Interviewer: The target is a PqqD family peptide modification chaperone from Metabacillus, or possibly one domain of it: MINKKPVLDYLINIKKAGKDTYLIRGRESWVLNDVAEEVCMLATGKNTVGEMSKLISTKFNEKENVVQDDIKDLLLYFERENIIKF

The starting nanobody, numbered sequentially along its chain, is: DVQLVESGGGLVHPGGSLRLSCAASGRTYRILLIGWFRQAPGKDREFVAAILWRSGITYYADSVQGRFTISRDNDKNSVYLQMNSLKPEDTAVYYCAALVGVRVSLRPEDYNYWGRGTQVTVSS

Predicted structure:
């Protein structure tokens, strides 16, 4: 998966309400934690999972391999829910 | 991993107050929700209160509404449970738990990381 370039599904709308960020698709919604928001912002089809891992690890002052594992788990969930396409 | 450490438990008379603390460390950027749960001897864990990590929106069990207040220190990775007007029925081990991901839940089986618990005893 590290070389894949995920993109948010076009039916997903990102909505901010106060300090929370939501993904909205019809009547479905998800509340994003800090790492999930970063992934969604980078899921443009232009960034590999490896590139996301590097950018996000720098932001959180964390080891790249640790962040990469978190991102992979999130992306598998998002793919299952059709939030992300590879 | 997320690590959670509770503190502040103890022995208190009915009508008294206690303040529990939950210190979160590790990969806290994964946290969606921090919850407090409690377990009395011979009973299942039950939901007490929860707080959304980023916004501070709160949830309470009916049994504690108006008596307990959950809060988060914006400058620290700590969550607090202020427990007022304590009753003998509040006697339990209180657990701090973290839900990671993107789906809010108040069910204990959906929480991924748990503290060791702190004993609260309300006795006349």
């Amino acid at each position: 998966m590290i070389n894949k370039k995920p993109v948010l599904d076009y039916l997903i709308n990102i909505k901010k309400a106060g300090k929370d960020t939501y993904l909205i698709r019809g009547r479905e919604s998800w509340v994003l934690n800090d790492v999930a928001e970063e992934v969604c912002m980078l899921a443009t089809g232009k960034n590999t999972v490896g590139e996301m891992s590097k950018l996000i690890s720098t932001k959180f002052n964390e080891k790249e391999n640790v962040v990469q594992d978190d991102i992979k788990d999130l992306l598998l969930y998002f793919e299952r829910e059709n939030i992300i396409k590879f | 991993d997320v690590q959670l450490v509770e503190s502040g438990g103890g022995l208190v008379h009915p009508g008294g107050s206690l303040r529990l603390s939950c210190a979160a460390s590790g990969r806290t950027y994964r946290i969606l929700l921090i919850g407090w749960f409690r377990q009395a001897p011979g009973k299942d864990r039950e939901f007490v209160a929860a707080i959304l990590w980023r916004s501070g929106i709160t949830y309470y069990a009916d049994s504690v509404q108006g008596r307990f207040t959950i809060s988060r220190d914006n400058d620290k990775n700590s969550v607090y449970l202020q427990m007022n007007s304590l009753k003998p029925e509040d006697t339990a081990v209180y657990y701090c738990a973290a839900l990671v991901g993107v789906r809010v839940s108040l069910r204990p089986e959906d929480y991924n990381y748990w503290g060791r618990g702190t004993q609260v005893t309300v006795s006349s």

Designer: All structures and outcomes here come from a prediction model, so real binding may differ.

Interviewer: What does the first candidate, V102K in the binder's CDR3, do?

Designer: It is predicted to impair binding. Valine nestles against the target's W30, V31, L32, Y77 and F78. Lysine keeps the backbone hydrogen bond to V31 but packs only against L74 and Y77, and the binder's G101 loses its backbone bond to target N33. A long, charged side chain probably suits this hydrophobic patch poorly.

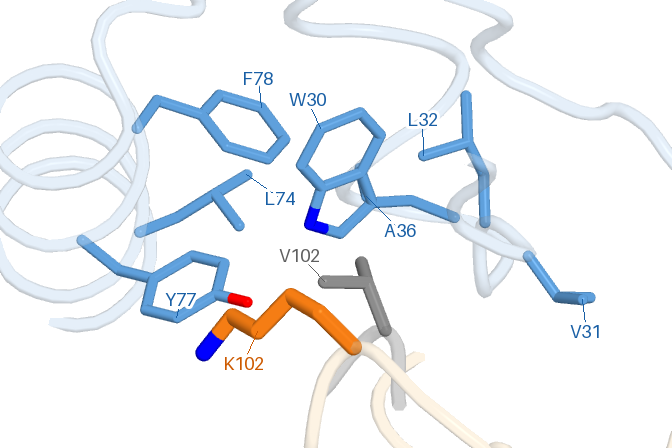
V102K with the old side chain in gray, the new one in orange and target residues, including W30, V31, L74 and Y77, in blue. The close-ups each come from a single predicted structure, whose polar contacts are dashed; the text counts only contacts that most of the models share.

Interviewer: And next door, G101L?

Designer: That is also predicted to impair binding. Leucine only grazes target N33, whose backbone bond partner shifts from binder position 101 to V100. The binder's R54 and V102 each lose some packing, although R54 gains a bond to the target's K19 backbone. A side chain here may force the loop to shift.

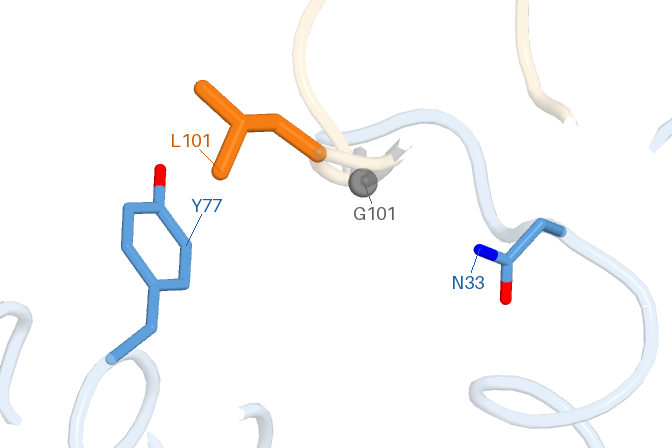
G101L beside target N33 and Y77.

Interviewer: What about S55N in CDR2 together with R103G in CDR3?

Designer: The pair is predicted to impair binding severely. Serine was hydrogen bonded to target D20 and arginine lay against target W30, but the new complex cannot be placed reliably. I can't say which swap is responsible.

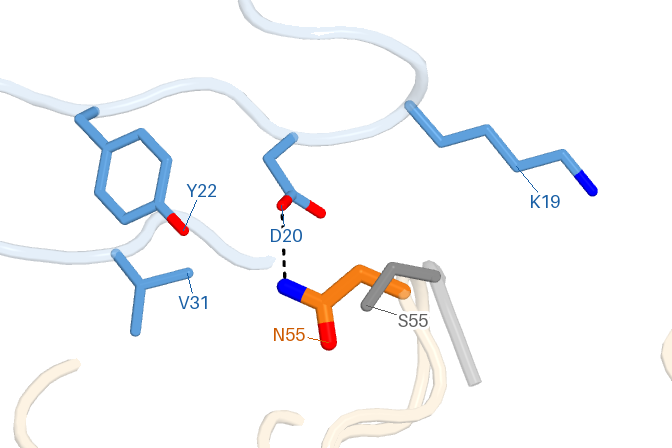
S55N near target K19, D20, Y22 and V31.

Interviewer: Suppose position 55 alone changes, with S55Y?

Designer: Tyrosine is predicted to impair binding. It trades the hydrogen bond to target D20 for packing against K19 and D20. The binder's R54 also loses its bond to the target's L32 backbone, and V102 its packing with V31, so the ring may be crowding its neighbors.

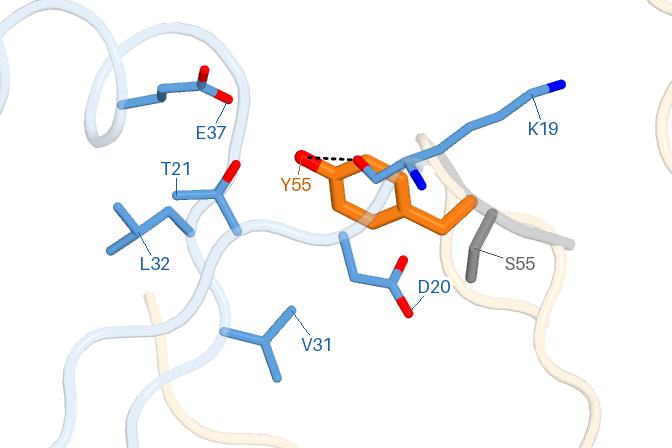
S55Y with target K19, D20 and their surroundings.

Interviewer: Staying in CDR2, how does L52V fare?

Designer: Shortening that side chain is predicted to impair binding. Both residues merely brush target D20, so the contacts don't explain it.

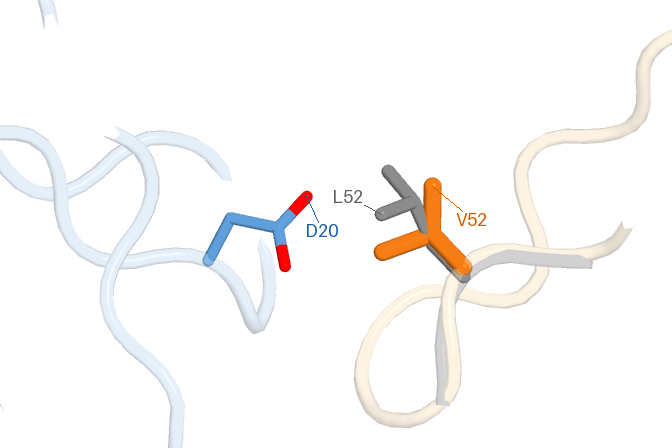
L52V next to target D20.

Interviewer: What happens with two aromatic swaps, R54W and V102F?

Designer: Together they are predicted to impair binding drastically, leaving no dependable model of the complex. R54 formed salt bridges with target D34 and E37, which tryptophan cannot make, and phenylalanine may be too large for valine's hydrophobic site. Either could be the cause.

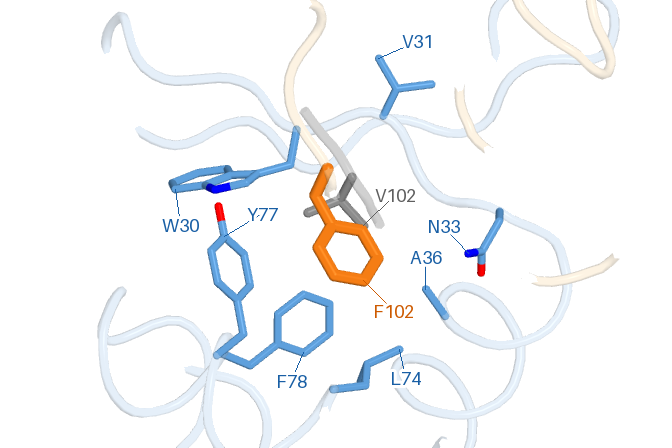
V102F among target W30, V31, L74, Y77 and F78.

Interviewer: And I57T with T58A, further along CDR2?

Designer: This candidate is predicted to improve binding, and it becomes the running best. Position 57 skims target D20 before and after, while 58 has no consistent contact either way. The contacts offer no explanation, and neither swap can take the credit alone.

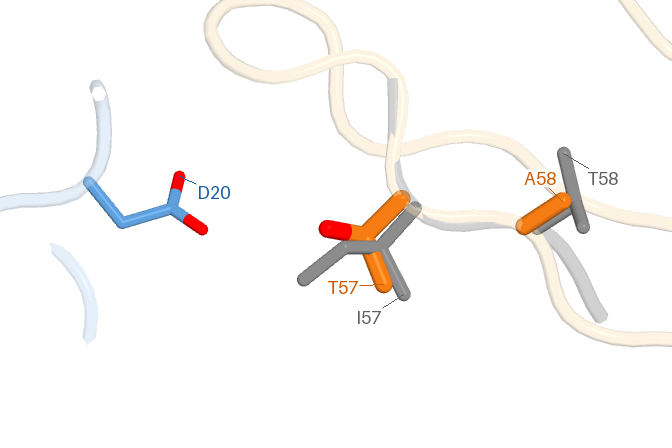
I57T and T58A with target D20.

Interviewer: From there, what do R54L and T57L do?

Designer: They are predicted to impair binding sharply. Leucine at 54 still packs against target D34, but gives up both salt bridges, the packing with N33 and the bond to the target's L32 backbone. Position 57 loses its faint touch on D20. Removing a positive charge from an acidic patch is the likelier problem, though the swaps aren't separated.

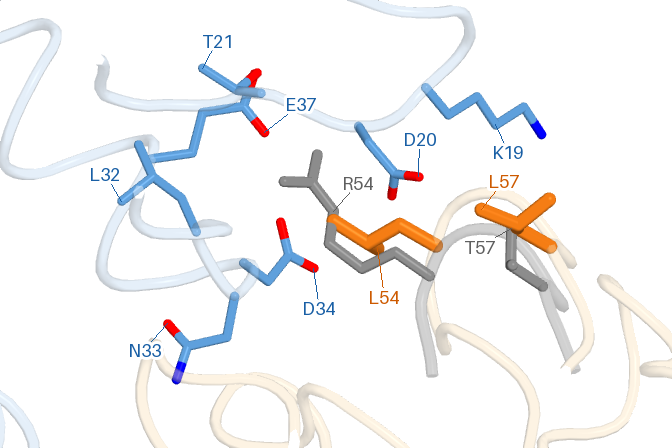
R54L and T57L near target D20, L32, N33, D34 and E37.

Interviewer: Back at position 55, what about S55G?

Designer: Glycine is predicted to improve binding, so it joins T57 and A58 in the running best. It bonds to target D20 through its backbone. The binder's L52 now packs against target V31 and R54 against E37, while V104 leaves V31. The loop may settle a little differently without the side chain.

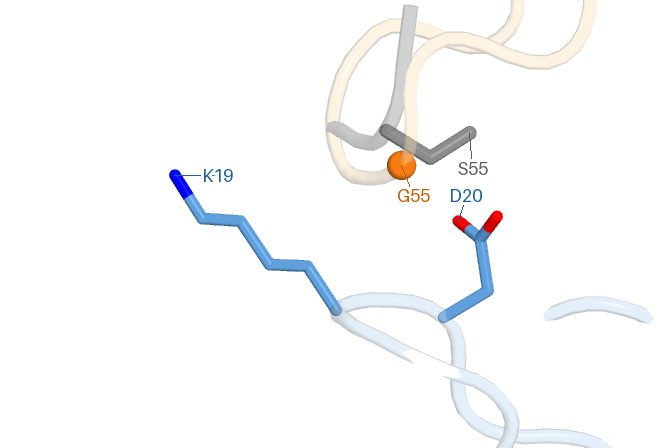
S55G beside target K19 and D20.

Interviewer: How about Y29L in CDR1 combined with R54G?

Designer: That combination is predicted to impair binding heavily. Tyrosine made backbone bonds with target D34 and V35, packed against V35 and F60, and hydrogen bonded to D70. Leucine keeps the V35 packing and otherwise shifts to N33 and E62. Glycine at 54 forfeits both salt bridges. A few contacts appear elsewhere and others vanish, but disturbing two well-connected residues probably dominates.

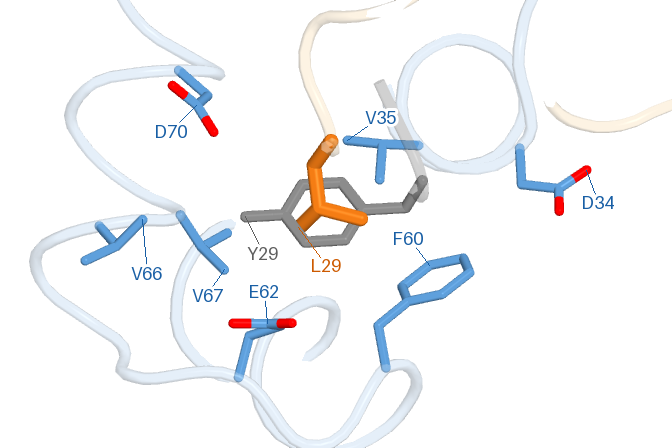
Y29L with target D34, V35, F60, E62 and D70.

Interviewer: Also in CDR1, what does I31Y do?

Designer: It is predicted to improve binding and is carried into the running best. Either residue hardly reaches target N33, so the effect may be indirect: the binder's Y29 gains packing against target E62 and D70. Meanwhile R103 loses its contact with target W30, which suggests that contact is dispensable.

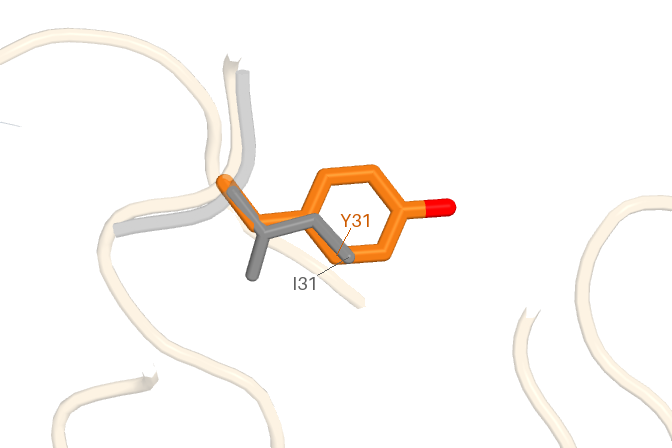
I31Y, with no target residue close enough to be drawn.

Interviewer: And L33M in the same loop?

Designer: That is predicted to leave binding essentially unchanged, so leucine stays. Neither side chain has a lasting contact with the target, and the binder's Y29 letting go of target E62 seems to cost little.

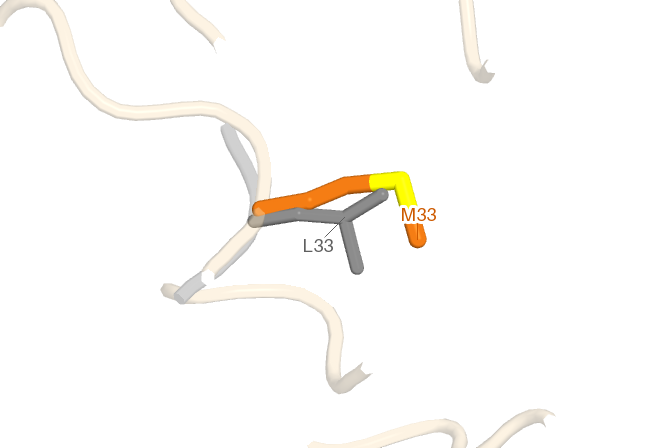
L33M, with no target residue near enough to appear.

Interviewer: What about Y31F and L32M on the binder?

Designer: These conservative swaps are predicted to impair binding greatly. Phenylalanine grazes target N33 as tyrosine did, and methionine keeps leucine's packing against target V31 while also reaching the target's own L32. The binder's Y29 loses E62 and V102 loses its packing with V31. Those changes hardly account for so large a drop, and I can't assign it to one swap.

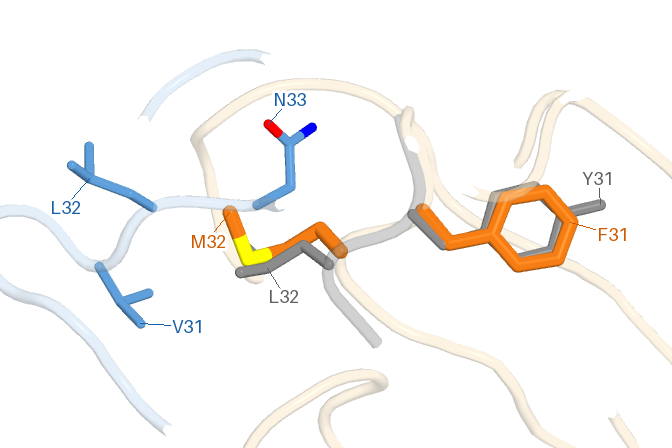
Y31F and L32M with target V31, L32 and N33.

Interviewer: What if V102K is paired with R27T in CDR1?

Designer: The pairing is predicted to impair binding by a wide margin. R27 packed against target V66 and formed a salt bridge with D70, whereas threonine just brushes E62. Lysine at 102 holds no stable contact, and G101 again loses its bond to target N33, although R103 picks up S29 and W30 on the target. V102K was unfavorable alone on the starting design, so R27T's share is uncertain.

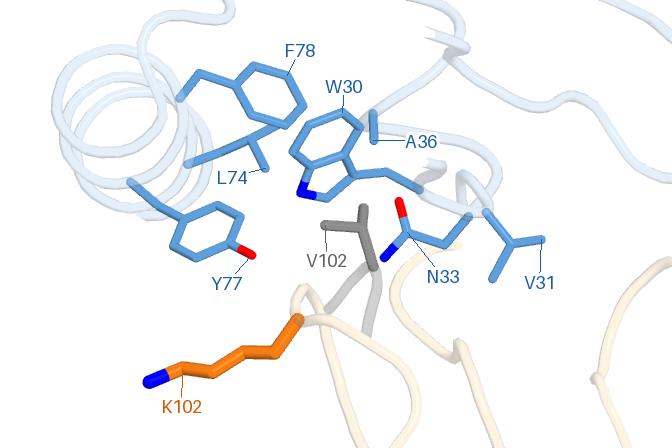
V102K near target W30, V31, L74, Y77 and F78.

Interviewer: How does a larger ring fare, with Y29W?

Designer: Tryptophan is predicted to impair binding substantially. It keeps the backbone bonds and even extends the packing to target V66 and V67. However, the hydrogen bond to D70 disappears, as does the salt bridge from the binder's R27 to that same aspartate. Extra surface apparently can't make up for losing D70's polar partners.

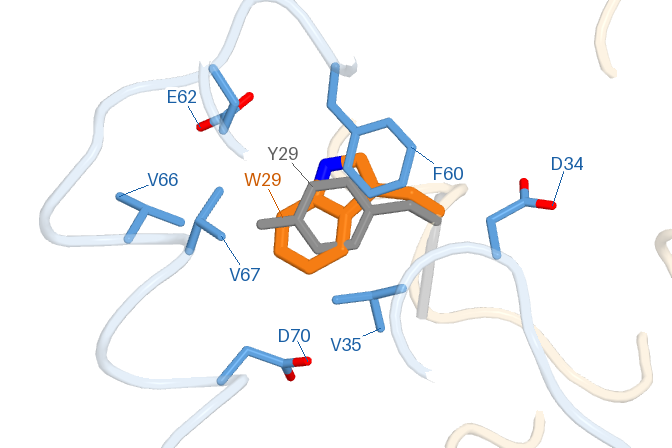
Y29W among target V35, F60, V66, V67 and D70.

Interviewer: What does restoring serine with G55S do?

Designer: It is predicted to make little difference to binding, and glycine stays. Serine bonds to target D20 and packs against K19, while the binder's L52 loses its packing with V31. Glycine's earlier advantage therefore seems to depend on the surrounding sequence.

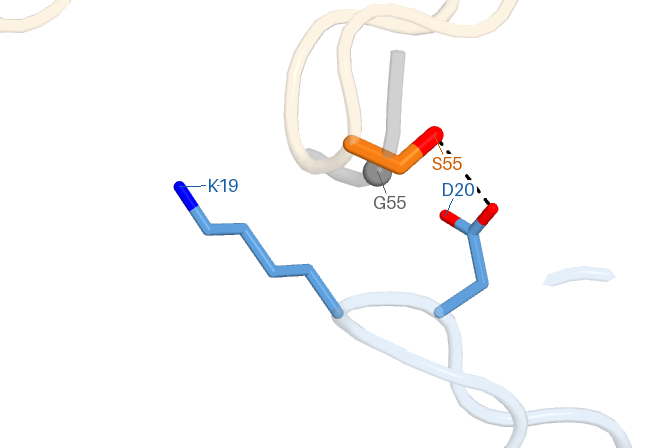
G55S beside target K19 and D20.

Interviewer: And L52Y?

Designer: That swap is predicted to impair binding badly. Leucine packs against target V31 in the running best, and with tyrosine no trustworthy pose emerges. The ring may not fit, and since valine was also unfavorable earlier, this position seems particular about size or shape.

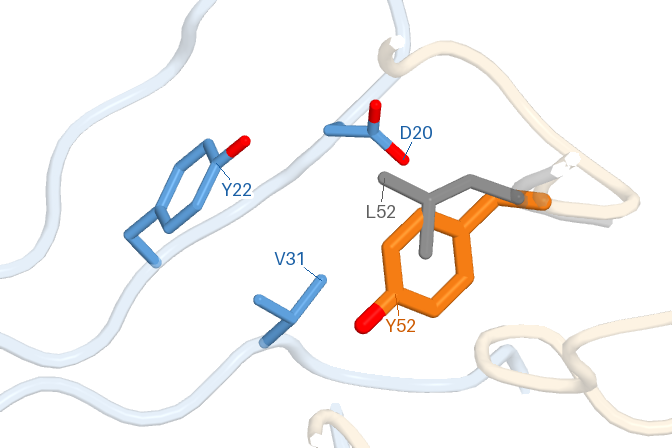
L52Y laid onto the earlier design's pose, with target D20, Y22 and V31.

Interviewer: Which design comes out best overall?

Designer: The one carrying I31Y, S55G, I57T and T58A. It is predicted to bind far better than the start, with a confidently modelled interface. Its sequence is: DVQLVESGGGLVHPGGSLRLSCAASGRTYRYLLIGWFRQAPGKDREFVAAILWRGGTAYYADSVQGRFTISRDNDKNSVYLQMNSLKPEDTAVYYCAALVGVRVSLRPEDYNYWGRGTQVTVSS

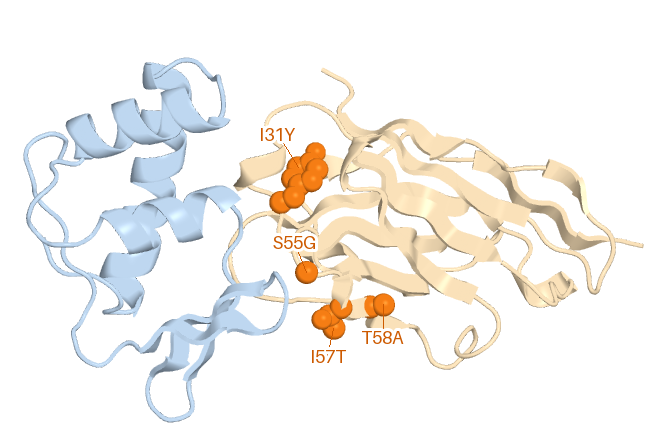
The whole final complex, with the target in pale blue, the binder in pale orange and the side chains that differ from the start as orange spheres.

Interviewer: So what does this target want from a binder?

Designer: The predictions favor polar partners for its acidic helical residues and compact hydrophobic side chains around V31. Target D70 takes salt bridges from the binder's R27 and R30 and a hydrogen bond from Y29, whose ring packs against V35 and F60. Target D34 and E37 pair with R54. Every candidate replacing R54 fares much worse, though each carries a second swap.

For the hydrophobic surface, they favor valine at binder position 102, facing target W30, V31, L32, Y77 and F78, and leucines at binder positions 32 and 52 against V31. Small residues suit the close approaches: glycine at 101 by target N33, and glycine or serine at 55 by D20.

They disfavor lysine at 102, bulk at 55 or 101, valine or tyrosine at 52, and tryptophan at 29. The predicted gains come from keeping the central contacts and adjusting the edges of CDR1 and CDR2, often at positions that scarcely meet the target.